# Substitutions in a minibinder against leukocyte cell-derived chemotaxin-2

The target is leukocyte cell-derived chemotaxin-2.

Target sequence: LHVLLLHNFLYTEICLSCFSFSVLAGPWANLCAGKSSNEIRTCDSHGCGQYTAQRNHRPHQGVDVLCSDGSTVYAPFSGMIVGQEKPYKNKNAINNGVRISGRGFCIKMFYIKPIKYKGSIKKGEKLGILLPLQKVYPGIQSHIHIENCDRSDPTVYL

Starting binder: QFAFKSLAEFRRNFRRSMRRFAELFREEGGSMSPAELRRFLRNLRMSEQSYRDYRRRNPARLGQ

Backbone model:
Amino acid sequence: LHVLLLHNFLYTEICLSCFSFSVLAGPWANLCAGKSSNEIRTCDSHGCGQYTAQRNHRPHQGVDVLCSDGSTVYAPFSGMIVGQEKPYKNKNAINNGVRISGRGFCIKMFYIKPIKYKGSIKKGEKLGILLPLQKVYPGIQSHIHIENCDRSDPTVYL
Amino acid sequence: QFAFKSLAEFRRNFRRSMRRFAELFREEGGSMSPAELRRFLRNLRMSEQSYRDYRRRNPARLGQ
Repeated sequence: LHVLLLHNFLYTEICLSCFSFSVLAGPWANLCAGKSSNEIRTCDSHGCGQYTAQRNHRPHQGVDVLCSDGSTVYAPFSGMIVGQEKPYKNKNAINNGVRISGRGFCIKMFYIKPIKYKGSIKKGEKLGILLPLQKVYPGIQSHIHIENCDRSDPTVYL
Repeated sequence: QFAFKSLAEFRRNFRRSMRRFAELFREEGGSMSPAELRRFLRNLRMSEQSYRDYRRRNPARLGQ
């Protein structure tokens, strides 16, 4: 109870006291072609997509944004693609992704075959193609996994 | 590695995300459209719910 009260106080104070409508940096761009918003994966036979959703070894370190296999994936903000990021040690059909820095953000995006592994990219520009999640996890809600480099909650930017 | 082993680390990470969002609003000198505000508030509620659900699943970490 005391922790919950302190928690609610901290969130309320931060949200209310920090809000200023003087600036629109904008949320991150929609990540997936054909989507009108960044919808977060709910739950399916493989698990749930929200930040901190239960996993076998640790809580979910990012957020799963719904996207169909083979869809074009867009950059969430302007910046630099700084390198490849593979989510798995072993090869499989979806073991690819990138790290992107810009606008004060550093993120990793998984399950994407990118157009390039280094260089500039603009907000909303084609980043790559979503790899076939159904081949690796039949029945999963296909998605992009996006996480901050420091593993903090990225949800508010989506 | 992931910092969800303690409540303090989880709070620190969550506060950092919220501070960054507030900084973006302050830095740009504009206003949020009604649609952008609704999207932000929905996402904020989702973050808060995710945290509450995590704490419910991990009560042994309260106060650490």

All structures and outcomes here are computed predictions, unchecked by experiment.

## 1. Ala3Glu

If Ala3Glu is tested, it is expected to come out level with the incumbent, the best design so far. Neither side chain holds a lasting target contact from the binder's N-terminal loop, so the added charge has no evident partner. The starting design stays.

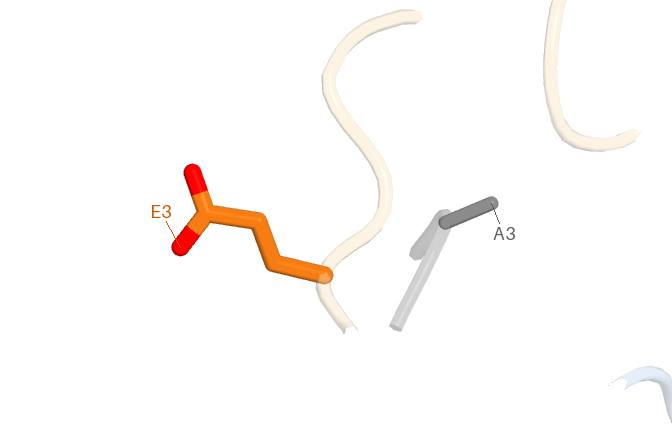
Ala3Glu, with the old side chain gray and the new one orange; target residues, blue in these close-ups, are too distant to appear. In every panel, a dashed line is a polar contact in that particular model; some don't hold up in repeat predictions, and the text doesn't count them.

## 2. Phe2Ala/Arg39Phe/Phe40Ile

Here Phe2Ala/Arg39Phe/Phe40Ile sharply lowers predicted binding. In the incumbent, loop residue Phe2 rests against target Pro59, Gln61 and Arg151. On helix 2, Arg39 hydrogen-bonds to the target backbone at Trp28 and Leu158, which phenylalanine's ring cannot do, and Phe40 meets target Val156. The variant cannot be placed reliably, and no single substitution can be blamed.

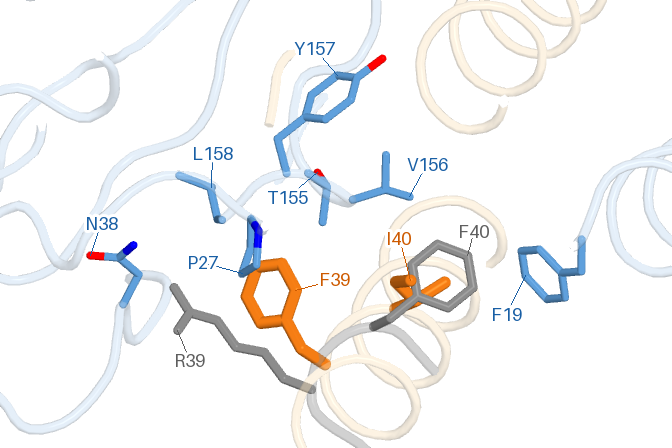
Arg39Phe/Phe40Ile overlaid on the incumbent's pose, near target Pro27, Val156 and Leu158.

## 3. Leu44Gly

The short version for Leu44Gly: much worse predicted binding. Leu44 only grazes target Val156, yet the variant has no dependable pose. So light a contact hardly explains the loss; glycine may instead destabilize the binder's helix 2.

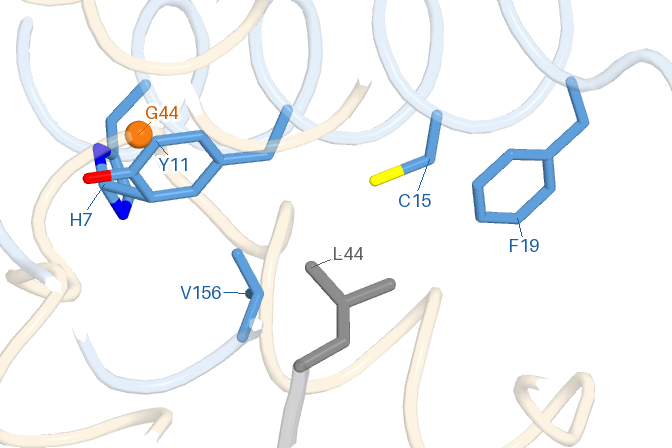
Leu44Gly overlaid on the incumbent's pose, near target His7, Phe19 and Val156.

## 4. Phe2Arg

Phe2Arg, when placed in the incumbent, leaves predicted binding about where it was. The loop residue loses its contacts with target Pro59, Gln61 and Arg151, while binder Gln1 picks up Arg151. The ring seems dispensable, but the substitution is not kept.

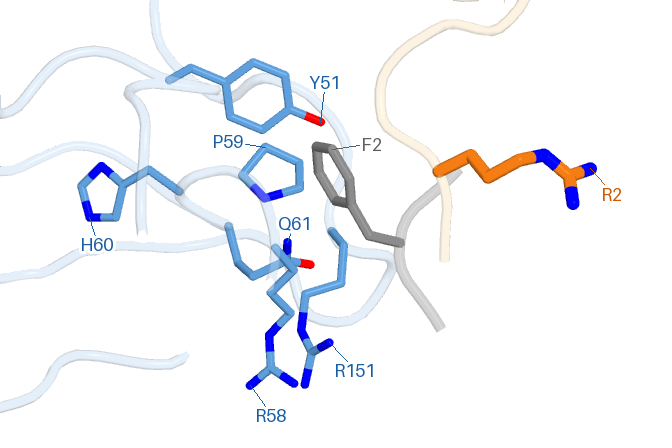
Phe2Arg with target Pro59, Gln61 and Arg151.

## 5. Leu37Met

In the computational screen, Leu37Met is predicted to leave binding essentially unchanged. On helix 2, leucine has no persistent target contact, and the similarly hydrophobic methionine just brushes target Leu6 as the pose shifts. Leu37 stays.

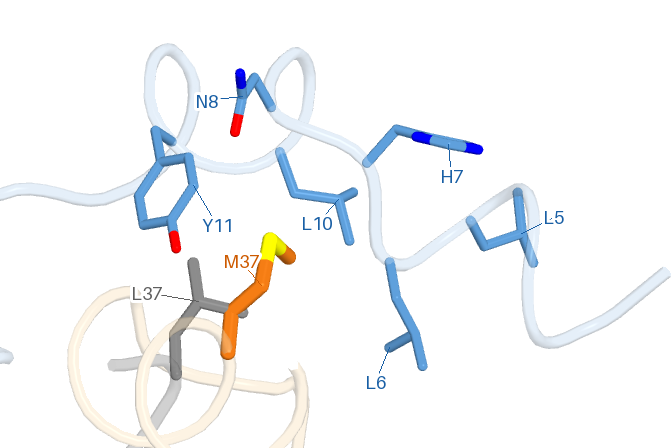
Leu37Met near target Leu6 and Leu10, with the old binder overlaid on the new pose.

## 6. Phe40Lys

If Phe40Lys is tested, it is expected to finish level with the incumbent. Lysine replaces the ring's hydrophobic contact with target Val156 by hydrogen bonding to the backbone of Val156 and Leu158. The pose moves: binder Arg39 gains target Ser37 and Asn38, while binder Asn43 and Ser50 lose hydrogen bonds. Gains and losses plausibly cancel, and Phe40 stays.

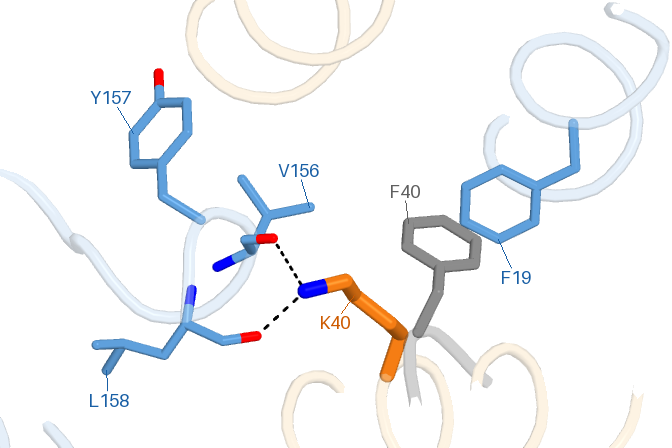
Phe40Lys with target Val156, Tyr157 and Leu158.

## 7. Phe21Ile/Met32Ser/Glu36Gln

Here Phe21Ile/Met32Ser/Glu36Gln raises predicted binding. On helix 1, Ile21 keeps phenylalanine's contact with target Tyr157 but gives up Val156. Met32, in the loop between the helices, and Glu36, on helix 2, only skim target Leu24; now Ser32 hydrogen-bonds to the backbone of target Ser22, and Gln36 lies against target Ala25.

The pose also shifts, bringing binder Phe4 to target Asp153, binder Phe14 to target Phe9, and binder Arg16 into a hydrogen bond with target Ser152. This comparison cannot divide the credit, and all three substitutions enter the new incumbent.

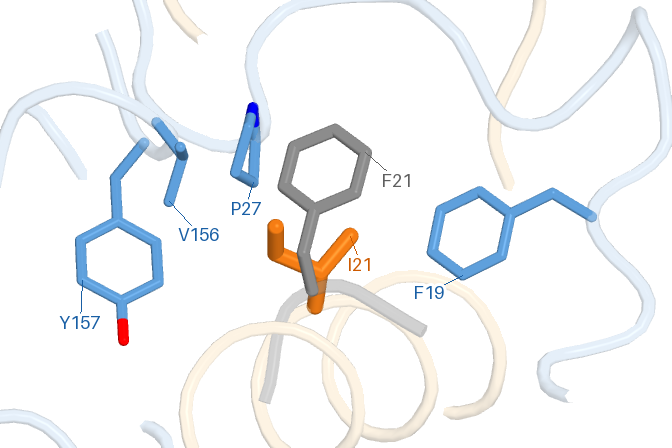
Phe21Ile with target Pro27, Val156 and Tyr157.

## 8. Ile21Phe

The short version for Ile21Phe: worse predicted binding. The restored ring reaches the target loop from Leu24 to Pro27 as well as Tyr157, but binder Phe4 loses target Asp153. Touching more of the target need not help, and the bulkier ring may seat the binder less well. This reversal supports a contribution from Ile21 itself, which stays.

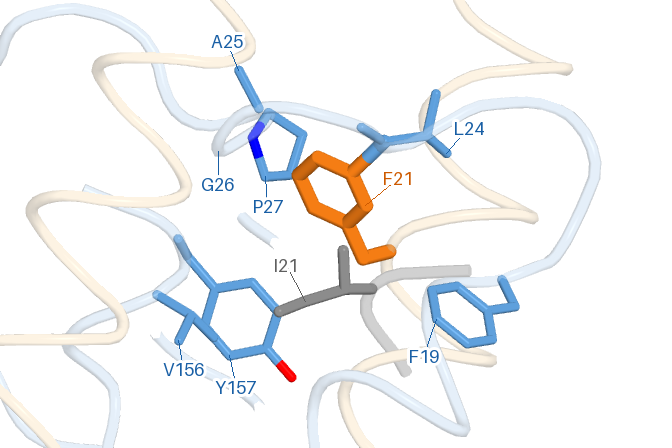
Ile21Phe with target Leu24, Ala25, Gly26, Pro27 and Tyr157.

## 9. Phe4Arg/Arg20Lys/Asn43Asp

Phe4Arg/Arg20Lys/Asn43Asp, when placed in the incumbent, shifts predicted binding very unfavorably, leaving no trustworthy pose. Beforehand, loop residue Phe4 contacts target Tyr51, Thr52 and Asp153, Arg20 on helix 1 meets target Phe105 and Tyr157, and Asn43 on helix 2 meets target Thr155. Charging two neutral contact residues could be costly, but the three effects cannot be separated.

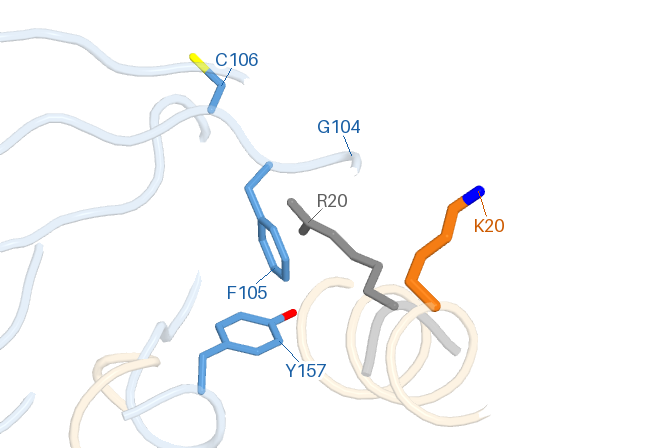
Arg20Lys overlaid on the incumbent's pose, near target Phe105 and Tyr157.

## 10. Glu28Lys

In the screen, Glu28Lys is predicted to weaken binding. Glu28, late in helix 1, forms salt bridges with target Arg103 and Lys123, whereas lysine finds no stable partner. The likely cause is a positive charge facing an already positive patch. Glu28 stays.

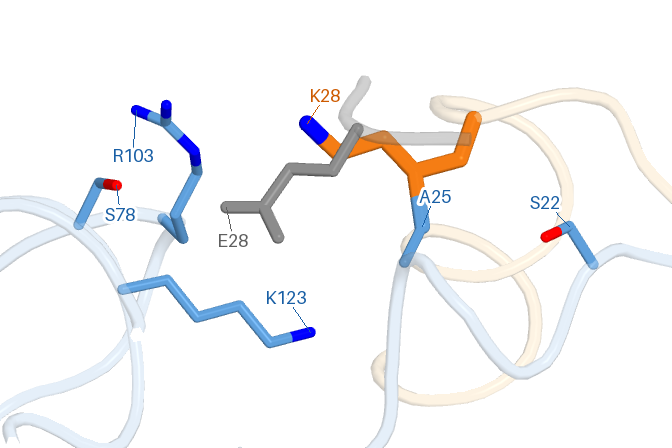
Glu28Lys with target Arg103 and Lys123.

## 11. Arg11Phe/Glu27Gln/Ser31Tyr

If Arg11Phe/Glu27Gln/Ser31Tyr is tested, it is expected to fall far behind the incumbent. On helix 1, Arg11 leans on target Phe9 and Glu27 grazes target Arg103; loop residue Ser31 brushes target Ala25. The variant yields no reliable placement. Added bulk or lost charge could matter, but these modest contacts do not identify the cause.

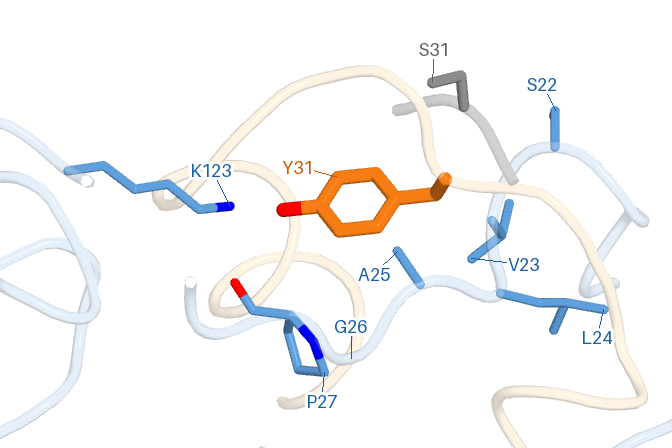
Ser31Tyr overlaid on the incumbent's pose, near target Ser22, Leu24 and Ala25.

## 12. Arg20Tyr

Here Arg20Tyr greatly lowers predicted binding. Tyrosine retains target Tyr157 but loses Phe105. The pose shifts, and binder Phe4, Phe10 and Phe14 let go of target Thr52, Leu6 and Glu13, respectively. A rigid ring may fit poorly where arginine's flexible chain is accommodated.

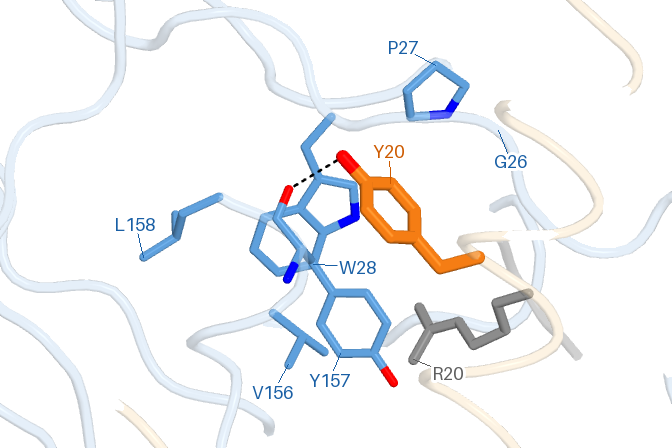
Arg20Tyr near target Pro27 and Tyr157, with the old binder overlaid on the new pose.

## 13. Arg20Leu

The short version for Arg20Leu: better predicted binding. Leucine keeps target Phe105 and exchanges Tyr157 for Gly104, while binder Ile21 gains target Val23. A compact aliphatic side chain seems to suit the aromatic surface of Phe105. This variant becomes the incumbent.

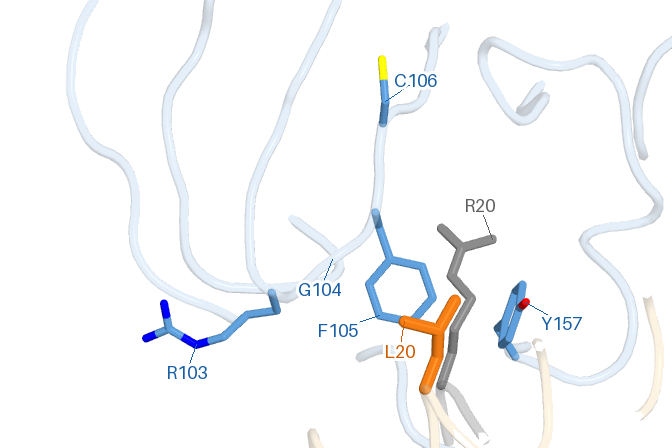
Arg20Leu with target Gly104, Phe105 and Tyr157.

## 14. Asn13Thr/Ile21Ala/Arg42Ile

Asn13Thr/Ile21Ala/Arg42Ile, when placed in the incumbent, shifts predicted binding far downward. Ala21 keeps target Pro27 but loses isoleucine's contacts with Val23 and Tyr157. Position 13, on helix 1, trades a faint contact with target Ser152 for faint ones with Val156 and Tyr157; position 42, on helix 2, loses its slight touch on target Asn38. Lost hydrophobic bulk at binder position 21 is a plausible cause, though it is not isolated.

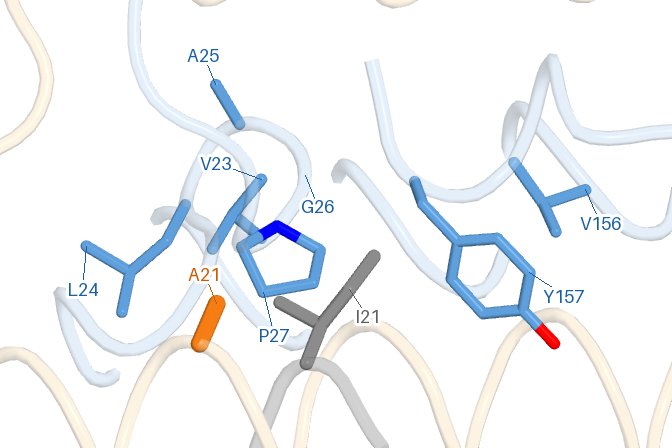
Ile21Ala with target Val23, Pro27 and Tyr157.

## 15. Leu24Val

In the screen, Leu24Val is predicted to strengthen binding. This helix 1 position keeps target Pro27 and Phe105 and releases Arg103. Binder Ser31 now meets target Ser22, and binder Ser32 adds hydrogen bonding to the target backbone at Ser22 and Leu24, although some contacts elsewhere lapse. The shorter side chain may let the binder's loop settle closer. Val24 is carried forward.

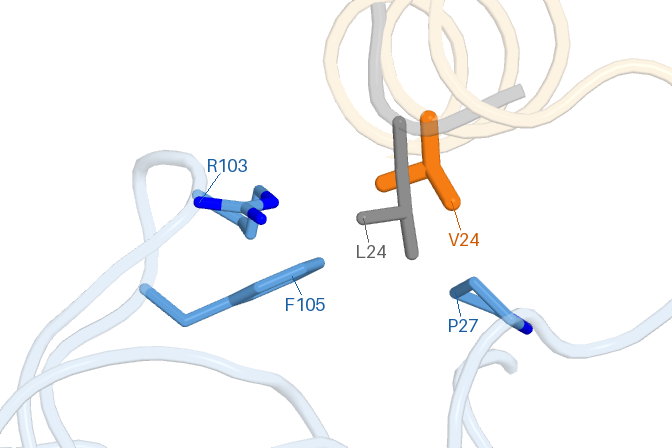
Leu24Val with target Pro27, Arg103 and Phe105.

## 16. Glu28Phe

If Glu28Phe is tested, it is expected to trail the incumbent by a wide margin. Phenylalanine cannot replace the salt bridge to target Lys123, and the pose becomes uncertain. Together with the lysine result, this suggests the site favors a negative charge.

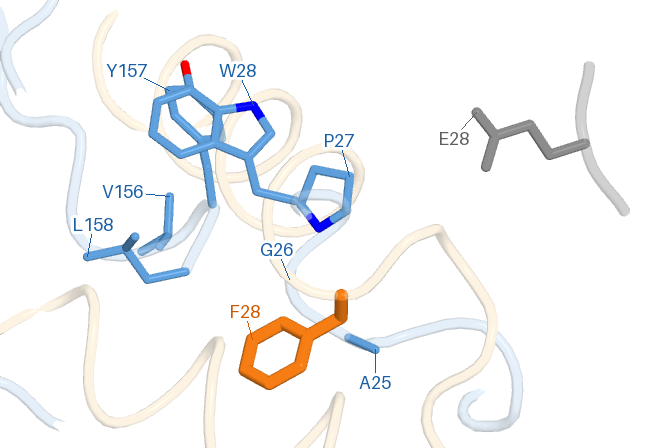
Glu28Phe overlaid on the incumbent's pose, near target Ala25, Pro27 and Trp28.

## 17. Leu20Arg

Here Leu20Arg keeps predicted binding roughly steady. Arginine holds target Phe105 and trades Gly104 back for Tyr157. Leucine's earlier advantage does not reappear with binder Val24 present, so it may depend on context; the contacts do not say why. Leu20 stays.

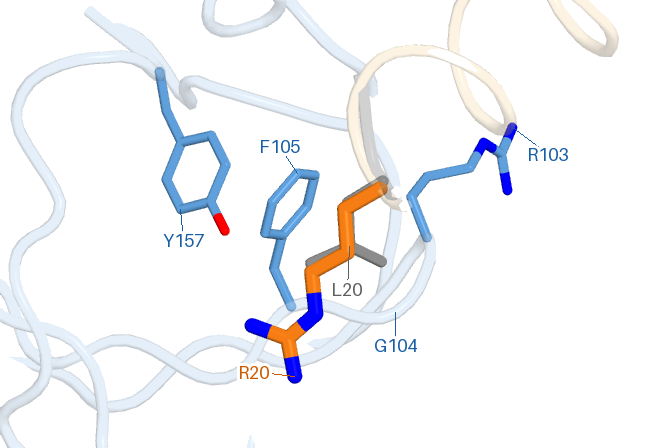
Leu20Arg with target Gly104, Phe105 and Tyr157.

## 18. Tyr51His

The short version for Tyr51His: much worse predicted binding. Binder Tyr51, on helix 2, rests against target Leu6, a contact the smaller, more polar histidine fails to hold. The pose shifts, and binder Arg15 and Phe25 lose target Glu13 and Val23, respectively. The larger ring may help anchor the binder, and it stays.

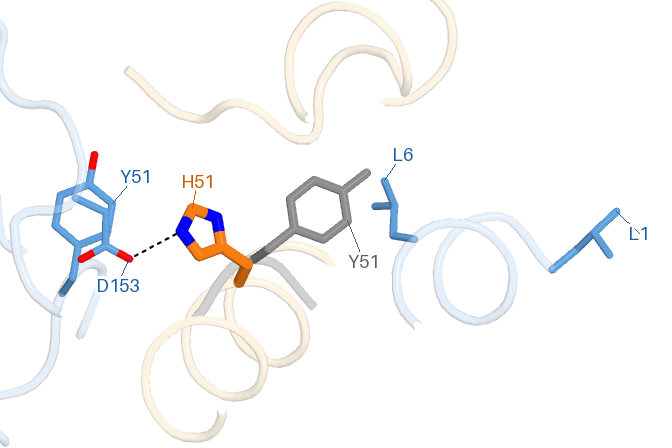
Binder Tyr51His with target Leu6, Tyr51 and Asp153.

## What the predictions favor

The best design carries Arg20Leu/Phe21Ile/Leu24Val/Met32Ser/Glu36Gln and is predicted to bind far better than the start, with a confidently modelled interface.

Final binder: QFAFKSLAEFRRNFRRSMRLIAEVFREEGGSSSPAQLRRFLRNLRMSEQSYRDYRRRNPARLGQ

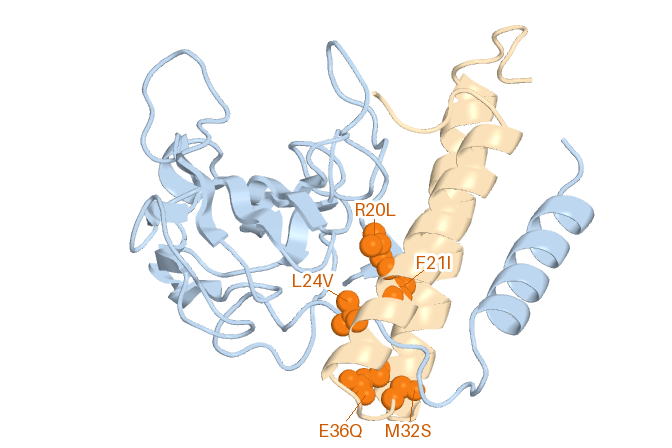
The final complex, with the target pale blue, the binder pale orange and side chains that differ from the start as orange spheres.

On helix 1, the predictions favor moderately sized aliphatic side chains against target Pro27, Phe105 and Tyr157: isoleucine at binder position 21, valine at 24 and leucine at 20, where arginine also serves alongside Val24. They favor glutamate at 28, facing target Lys123, and on helix 2, tyrosine at 51 against target Leu6 and leucine at 44, which finally meets target Leu10.

Binder Ser32 bonds to the backbone of the target loop around Ser22, and binder Gln36 meets target Ala25, though neither is tested alone. Binder Phe4, against target Tyr51, Thr52 and Asp153, likewise carries contacts whose individual value is unknown. Binder positions 2, 3, 37 and 40 tolerate the single substitutions tried.

The predictions argue against tyrosine at binder position 20, phenylalanine at 21, lysine or phenylalanine at 28, glycine at 44 and histidine at 51.